Side-chain requirements of a nanobody designed against an RlpA-like barrel

The target is an RlpA-like protein double-psi beta-barrel domain-containing protein from Actinomycetota, possibly a single domain of it, with the sequence: MSAEHADGTQEGDASWYDLPGSISGVCAHRSIEKGTVVTVTNLDTGASITCTVDDRGPYSGDEKVLDLHRDEFSRLAPLEQGIFPARLDW

The starting binder is a nanobody of 118 residues: QVQLQESGGGLVQAGGSLRLSCAASGYTDSTEAYGWYRQAPGKEREFVAAIRRSGRTYYADSVKGRFTISRDNAKNTVYLQMNSLKPEDTAVYYCAALTGPGWADAYWGQGTQVTVSS

Computed backbone of the complex, before any changes:
Amino acid sequence: MSAEHADGTQEGDASWYDLPGSISGVCAHRSIEKGTVVTVTNLDTGASITCTVDDRGPYSGDEKVLDLHRDEFSRLAPLEQGIFPARLDW
Amino acid sequence: QVQLQESGGGLVQAGGSLRLSCAASGYTDSTEAYGWYRQAPGKEREFVAAIRRSGRTYYADSVKGRFTISRDNAKNTVYLQMNSLKPEDTAVYYCAALTGPGWADAYWGQGTQVTVSS
Repeated sequence: MSAEHADGTQEGDASWYDLPGSISGVCAHRSIEKGTVVTVTNLDTGASITCTVDDRGPYSGDEKVLDLHRDEFSRLAPLEQGIFPARLDW
Repeated sequence: QVQLQESGGGLVQAGGSLRLSCAASGYTDSTEAYGWYRQAPGKEREFVAAIRRSGRTYYADSVKGRFTISRDNAKNTVYLQMNSLKPEDTAVYYCAALTGPGWADAYWGQGTQVTVSS
């Protein structure tokens, strides 16, 4: 029987980034292997999306575990909120 | 807090090159990226380039192919190599340490003047 794709789980705050030339669909994590597809669930609402880890970070804030591109963040919470409590599954 | 010191500005003829430096000191643990911004008289400050701690880079369309941002982690210094300079590049150039949600919070250097004569 094959193992499922979820290799880990983590809880913490998700935040966002945006710069000219950045691409949607990706996210940054301090240690998850680049190329990994992560399911991100907003624990306040239960809504979920996926992102592919392609960079490292975040480094600001003790509770942050993930930086989403603004496009992905905005599907889960208003940008003005800045963060949301997240569960990551991969 | 992070503190930033720019250097390397000056007067240069169109088509010329300059290399700006930005030395970072103090608390840098929360910095997500370093950026270069510029402001010409009477205009709003605009984004030029940024580099993440991973080394990934981003550029404004107006400078792509001419400017290169880089970082020397051992010296805690960020550089902007500016080639093929145009009079339109004349501005005060500011280094920024970017942090917080959306990377909207910034710590700024004092700026260094770049003047490109035709």

Numbering is sequential along each chain and follows no antibody scheme. Nothing here is measured experimentally; all structures and effects on binding are computational predictions.

The site on the target combines a largely nonpolar stretch (Trp16, Tyr17, Leu19 and Pro20), the acidic residues Asp54, Asp55 and Asp67, and a loop bearing Pro58, Tyr59 and Ser60. In the starting model, the binder's CDR1 meets this loop, CDR2 reaches Leu19, Asp54 and Asp55, and CDR3 lies along Trp16 and Tyr17. Each step applies several changes to the reference, the best design up to that point.

The first step combines p.Asp29Gly and p.Glu32Val in CDR1 with p.Ser54Arg in CDR2, and predicted binding is much weaker. The variant cannot be placed reliably, so explanations rest on the reference. There, binder Glu32 hydrogen bonds to the backbone of target Tyr59 and Ser60 and to the Ser60 side chain, while binder Ser54 bonds to target Asp55. Valine has no polar group to replace the glutamate, a plausible cost.

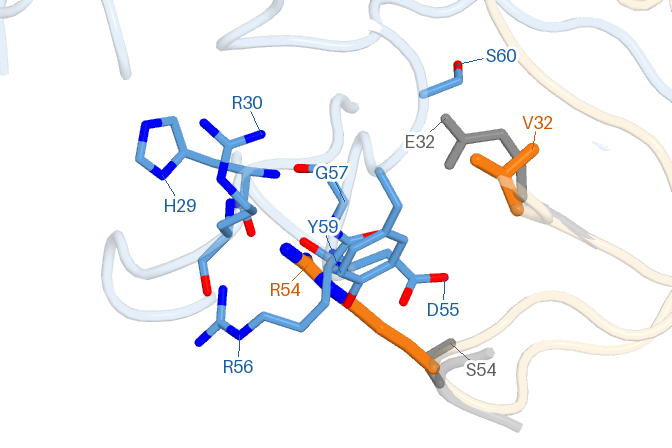
The changes p.Glu32Val and p.Ser54Arg are overlaid on the reference pose near target Asp55, Tyr59 and Ser60, with old side chains gray, new ones orange and target residues blue. These views use one predicted model apiece and draw its polar contacts as dashes; some don't hold up in repeat predictions, and the text doesn't count them.

With p.Ala50Ile, p.Arg52Tyr and p.Tyr58Trp, all in CDR2, the design ranks far worse and has no dependable pose. Tyrosine cannot supply the salt bridge from binder Arg52 to target Asp55, and larger side chains at positions 50 and 58 may crowd target Leu19.

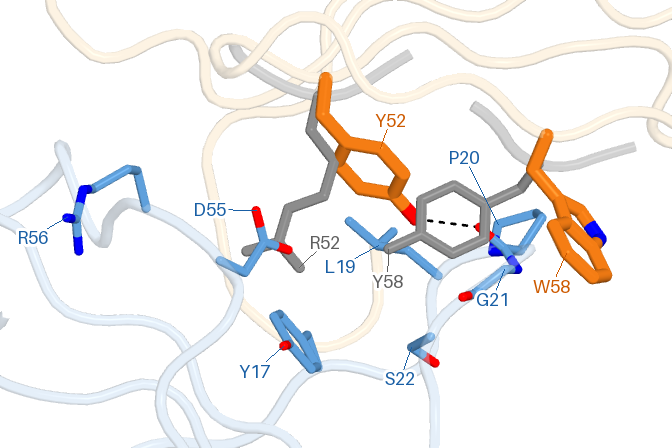
The changes p.Tyr58Trp and p.Arg52Tyr are shown with target Leu19, Ser22 and Asp55.

The combination of p.Glu32Leu, p.Ser54Thr and p.Arg56Asn is predicted to be strongly deleterious. Its placement is uncertain, but leucine lacks the hydrogen-bond acceptors of Glu32, and neutral asparagine cannot keep the salt bridges from CDR2 Arg56 to target Asp54 and Asp55. The starting design remains the reference.

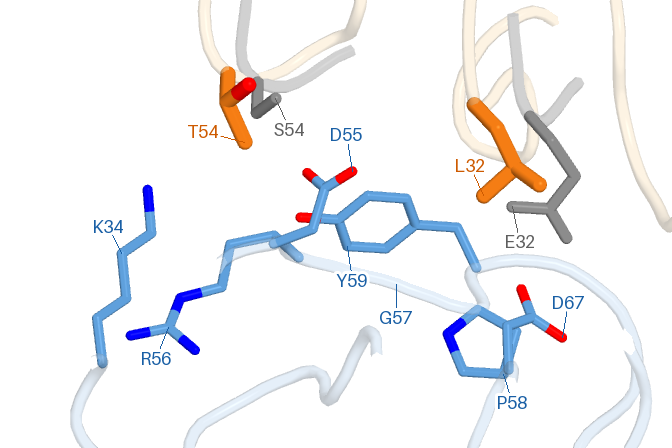
Target Asp55, Pro58 and Tyr59 appear alongside p.Glu32Leu and p.Ser54Thr.

Introducing p.Tyr58His in CDR2 with p.Gly100Ser and p.Trp103Tyr in CDR3 is predicted to strengthen binding. The smaller rings preserve their packing, His58 against target Leu19 and Ser22, and Tyr103 against target Tyr17 and Leu19. Where Gly100 only grazes the target, Ser100 hydrogen bonds to its Lys64. Binder Ala50 now rests against target Leu19, and binder Arg52 shifts its packing from target Asp55 to Tyr17 and Leu19 while keeping its salt bridge. Binder Ser30 and framework Phe47 lose packing against target Ser60 and Leu19, respectively. The new bond and a closer fit around Leu19 may both contribute. All three changes enter the reference.

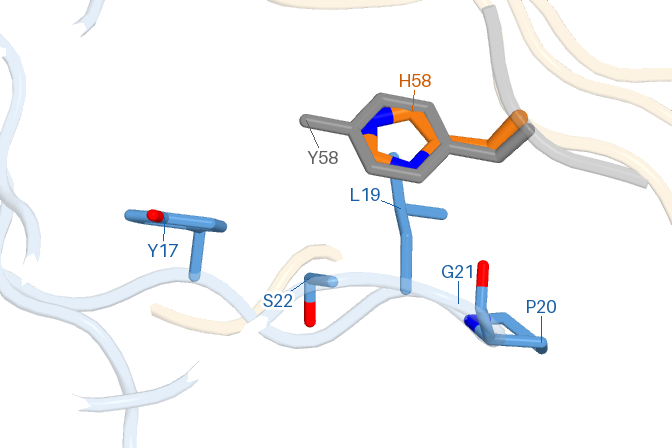
The change p.Tyr58His is shown with target Leu19, Pro20 and Ser22.

A variant carrying p.Ser30Gly, p.Arg53Ile and p.Gly102Lys is predicted to bind far worse, and yields no trustworthy complex. In the reference, CDR2 Arg53 lies against target Tyr59, and CDR3 Gly102 forms a backbone-to-backbone hydrogen bond with target Trp16. Such a close approach of main chains may leave no room for lysine.

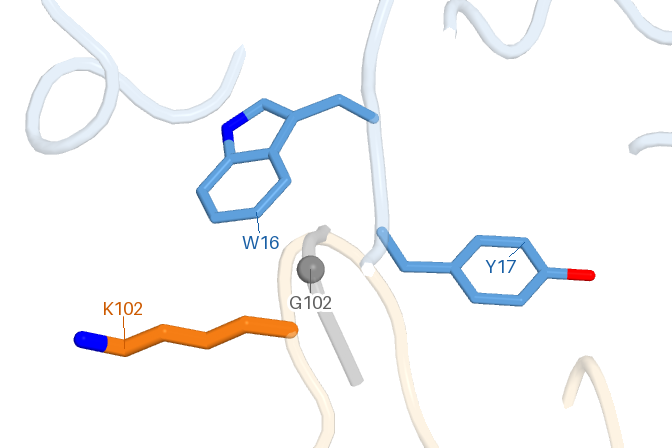
The change p.Gly102Lys is drawn with target Trp16 and Tyr17.

After p.Glu32Val, p.Ser54Trp and p.Ser100His, predicted binding is much weaker, and the pose is unresolved. Each replaced residue hydrogen bonds to the target, at Ser60, Asp55 and Lys64 respectively. Valine cannot do so through its side chain, and rings may not fit where serines sit.

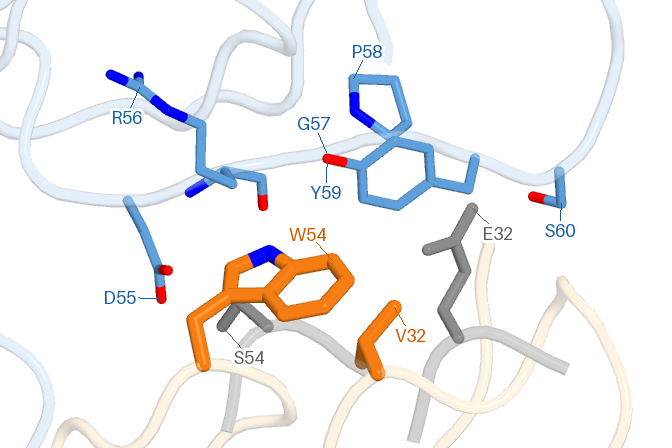
The changes p.Ser54Trp and p.Glu32Val appear with target Asp55, Arg56, Tyr59 and Ser60.

Together, p.Ala50Ser, p.Leu98Ile and p.Gly102Leu are predicted to weaken binding greatly. No reliable pose emerges. Serine would put a hydroxyl against nonpolar target Leu19, which CDR3 Leu98 only brushes, and leucine at 102 could obstruct the backbone bond to target Trp16.

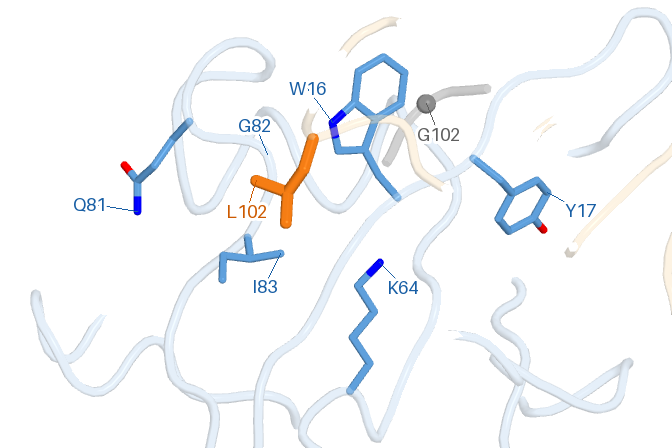
The change p.Gly102Leu is superimposed on the reference pose near target Trp16, Tyr17 and Gly82.

The step comprising p.Asp29Gln, p.Ser30Ala and p.Arg56Ser is predicted to be roughly neutral. CDR1 positions 29 and 30 stay at the fringe of the site. Binder Arg56 gives up its salt bridge and backbone hydrogen bond to target Asp54, while Ser56 bonds to target Asp55. That bond, with relief of repulsion from target Lys34, may offset the loss. The salt bridge thus seems dispensable, although the changes are not retained.

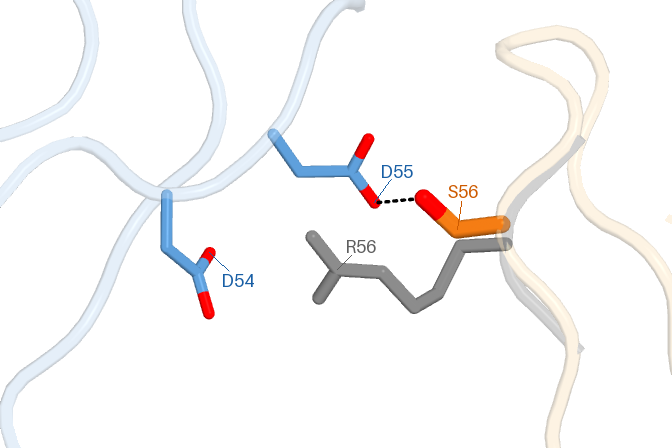
The change p.Arg56Ser is shown with target Asp54 and Asp55.

Combining p.Ser54Arg, p.Arg56Pro and p.Ser100Trp gives a design that ranks far worse and cannot be positioned with confidence. Since position 56 accepts serine, its lost charge is an unlikely sole cause. Proline may distort CDR2, or the bulky replacements for serine may disrupt the bonds to target Asp55 and Lys64.

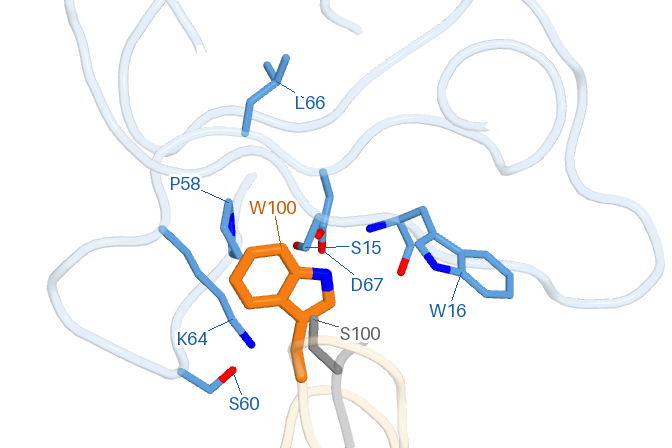
The change p.Ser100Trp is laid onto the reference pose near target Ser15, Lys64 and Asp67.

With p.His58Tyr, p.Leu98Phe and p.Ser100Gly, predicted binding is weaker. Tyr58 keeps the packing against target Leu19 and Ser22 and adds Gly21, but neither Phe98 nor Gly100 holds a persistent contact. The hydrogen bond to target Lys64 disappears, as does the packing of binder Arg52 against target Tyr17. This suggests a useful role for Ser100 without isolating it.

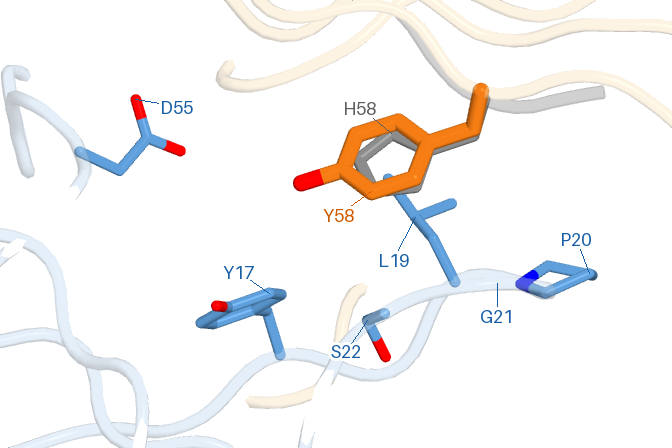
Target Leu19, Gly21 and Ser22 are drawn with p.His58Tyr.

The changes p.Glu32Asp, p.Ser54Lys and p.Gly102Thr are predicted to be highly deleterious, leaving the binding mode undefined. Aspartate retains the charge of Glu32 but may be too short to reach the backbone of target Tyr59 and Ser60. A long lysine at 54 or a branched threonine at 102 could equally be responsible.

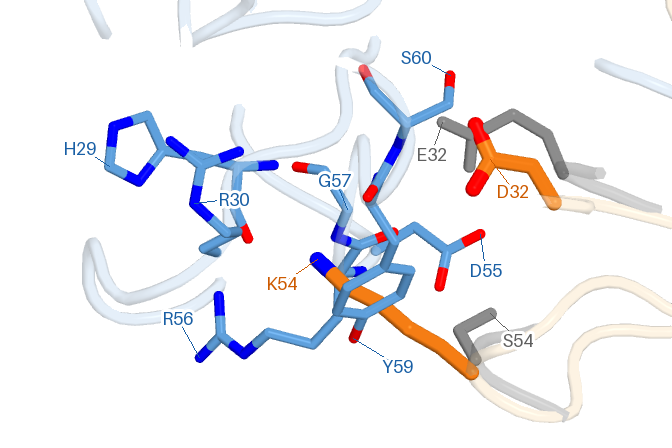
The changes p.Glu32Asp and p.Ser54Lys are overlaid on the reference pose near target Asp55, Tyr59 and Ser60.

A design with p.Arg52Ser, p.Arg56Tyr and p.Tyr103His is predicted to bind much worse and finds no credible pose. In the reference, binder Arg52 packs against target Tyr17 and Leu19 and forms salt bridges with target Asp55 and Asp67. Serine has neither the length nor the charge for this, and histidine at 103 offers less nonpolar surface.

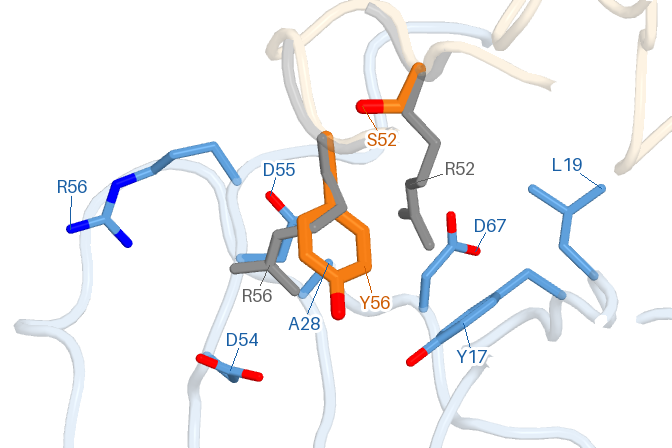
The changes p.Arg52Ser and p.Arg56Tyr are placed on the reference pose with target Tyr17, Asp54, Asp55 and Asp67.

The set p.Arg52Met, p.Pro101Val and p.Gly102Leu ranks far worse, with no convincing placement. Methionine could imitate the packing of arginine but not its salt bridges. In CDR3, replacing Pro101, which rests on target Gly82, together with Gly102 may reshape the loop beside target Trp16.

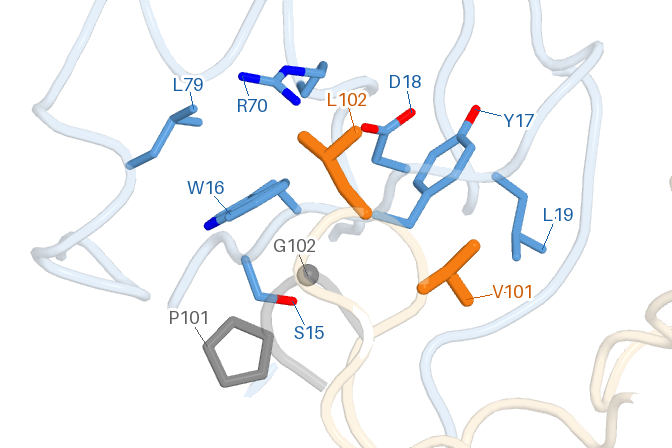
The changes p.Gly102Leu and p.Pro101Val are superimposed on the reference pose near target Ser15, Trp16 and Tyr17.

Applying p.Arg52Phe, p.His58Tyr and p.Ser100Gly is predicted to weaken binding sharply, and the complex is poorly defined. The latter two changes cost less when paired with p.Leu98Phe, which points to the loss of Arg52 and its charge pairing with target Asp55 and Asp67 as the additional burden.

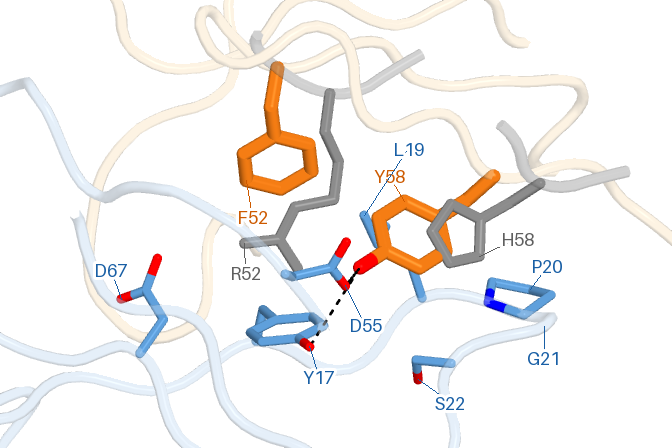
The changes p.His58Tyr and p.Arg52Phe appear with target Leu19, Asp55 and Asp67.

The combination of p.Ser30Gly in CDR1 with p.Thr99Asp and p.Asp105Ala in CDR3 is predicted to be beneficial. Direct contacts do not explain this: position 30 still only skims target Ser60, and positions 99 and 105 make no lasting contact before or after. Elsewhere, binder Pro101 gains packing against target Trp16, and binder Tyr103 gains a hydrogen bond to target Asp67, which loses its salt bridge to binder Arg52. CDR3 may therefore settle differently. All three changes join the reference.

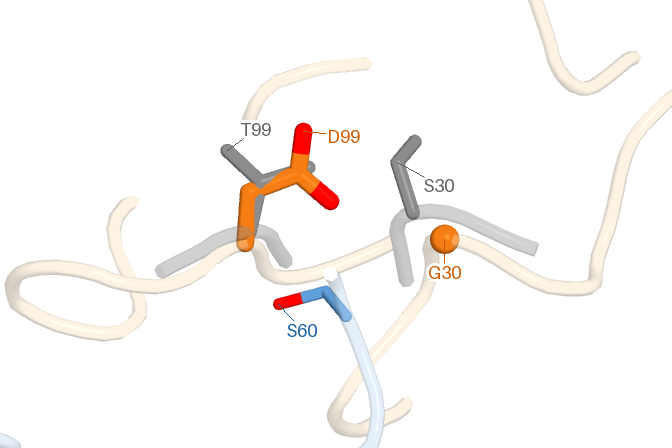
The changes p.Ser30Gly and p.Thr99Asp are shown with target Ser60.

With p.His58Tyr, p.Gly102Arg and p.Tyr103Trp, the design is predicted to bind far worse. Tyr58 lacks the hydrogen bond from His58 to the backbone of target Pro20. Arg102 engages target Glu80 in place of the backbone pairing with Trp16. Trp103 keeps its packing and bonds to the backbone of target Trp16, but no longer to Asp67. Binder Arg52 regains that aspartate but loses packing against target Tyr17, as binder Glu32 does against target Tyr59 and Ser60. The new contacts apparently fail to compensate for a looser fit across the site.

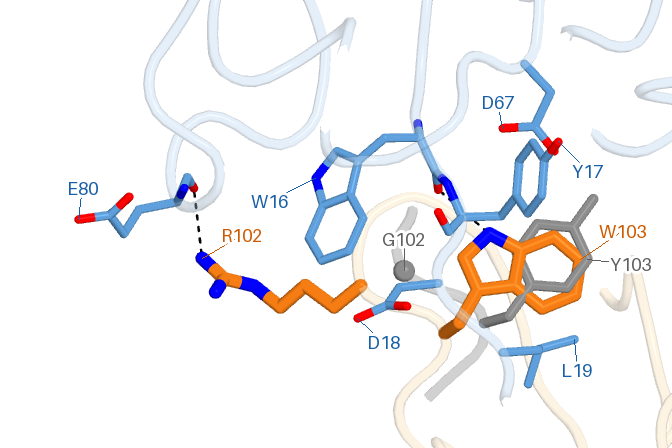
The changes p.Tyr103Trp and p.Gly102Arg are drawn with target Trp16, Tyr17, Asp67 and Glu80.

Following p.Gly30Lys, p.Ala50Val and p.Arg53Lys, predicted binding is much weaker. The contacts offer no explanation: Lys30 adds packing against target Ser60 and a salt bridge to target Asp62, while Val50 and Lys53 still meet target Leu19 and Tyr59, respectively. An extra salt bridge does not ensure a better ranking.

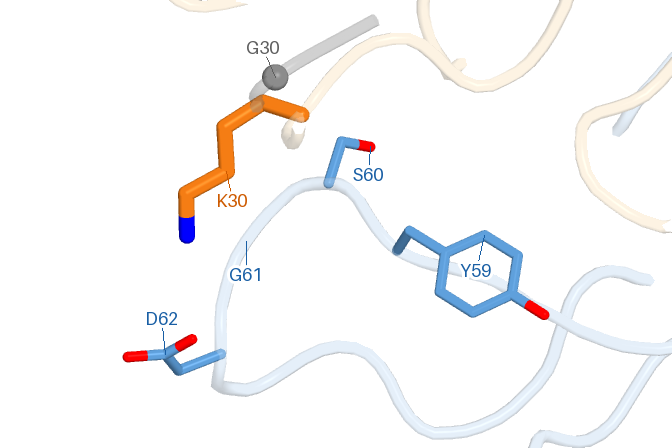
The change p.Gly30Lys is shown with target Ser60 and Asp62.

The changes p.Ala50Lys, p.Tyr59Ser and p.Gly102Ala are predicted to be strongly deleterious, and no dependable pose results. Binder Tyr59, in CDR2, only grazes target Pro20, so the likelier causes are a charge beside target Leu19 or a methyl group hindering the approach to target Trp16. The reference is unchanged.

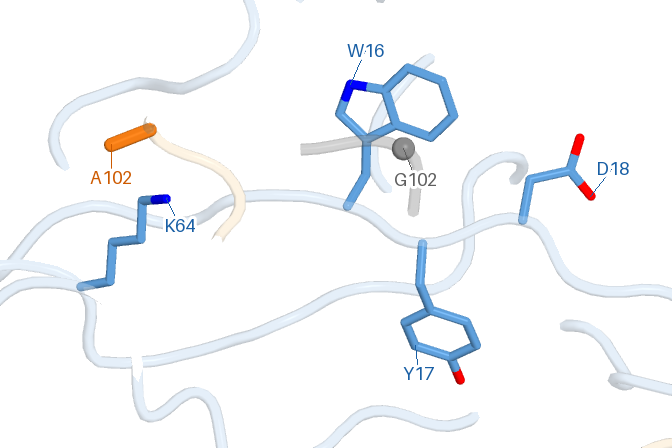
The change p.Gly102Ala is overlaid on the reference pose near target Trp16 and Tyr17.

The best design overall has the sequence: QVQLQESGGGLVQAGGSLRLSCAASGYTDGTEAYGWYRQAPGKEREFVAAIRRSGRTHYADSVKGRFTISRDNAKNTVYLQMNSLKPEDTAVYYCAALDSPGYAAAYWGQGTQVTVSS

It carries p.Ser30Gly, p.Tyr58His, p.Thr99Asp, p.Gly100Ser, p.Trp103Tyr and p.Asp105Ala. It is predicted to bind far better than the starting nanobody, with moderate confidence in the modelled interface.

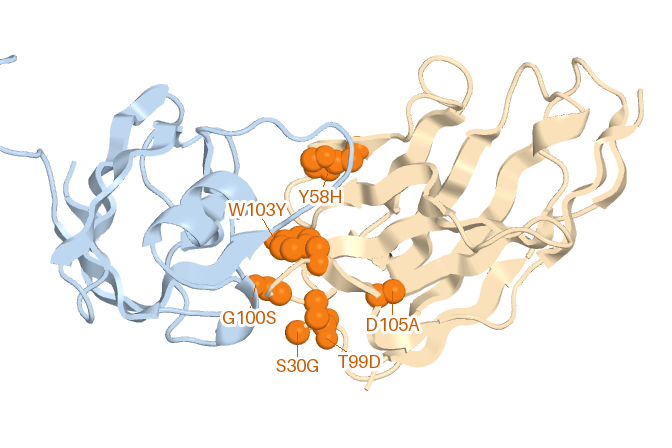
The whole final complex is shown with the target pale blue, the binder pale orange and side chains that differ from the start as orange spheres.

Because no change is tested alone, the preferences of individual positions are inferences. In CDR1, the predictions favor Glu32, with the reach to hydrogen bond to the target's Tyr59–Ser60 loop. In CDR2, they favor Arg52, which joins nonpolar packing to a salt bridge with target Asp55, and a small polar Ser54 beside the same aspartate. Compact Ala50 and the His58 ring fit around target Leu19, while Arg53 lies against target Tyr59.

In CDR3, the predictions favor a small hydrogen-bonding Ser100, which in the final model reaches target Ser15, Lys64 and Asp67, followed by Pro101 and Gly102 against target Trp16. Tyr103 supplies a ring for target Tyr17 and Leu19 and a hydrogen bond to Asp67. Binder positions 29, 30 and 56 tolerate some substitution. The predictions argue against any side chain at 102, added bulk at 50, 54 or 100, and replacement of Glu32 or Arg52.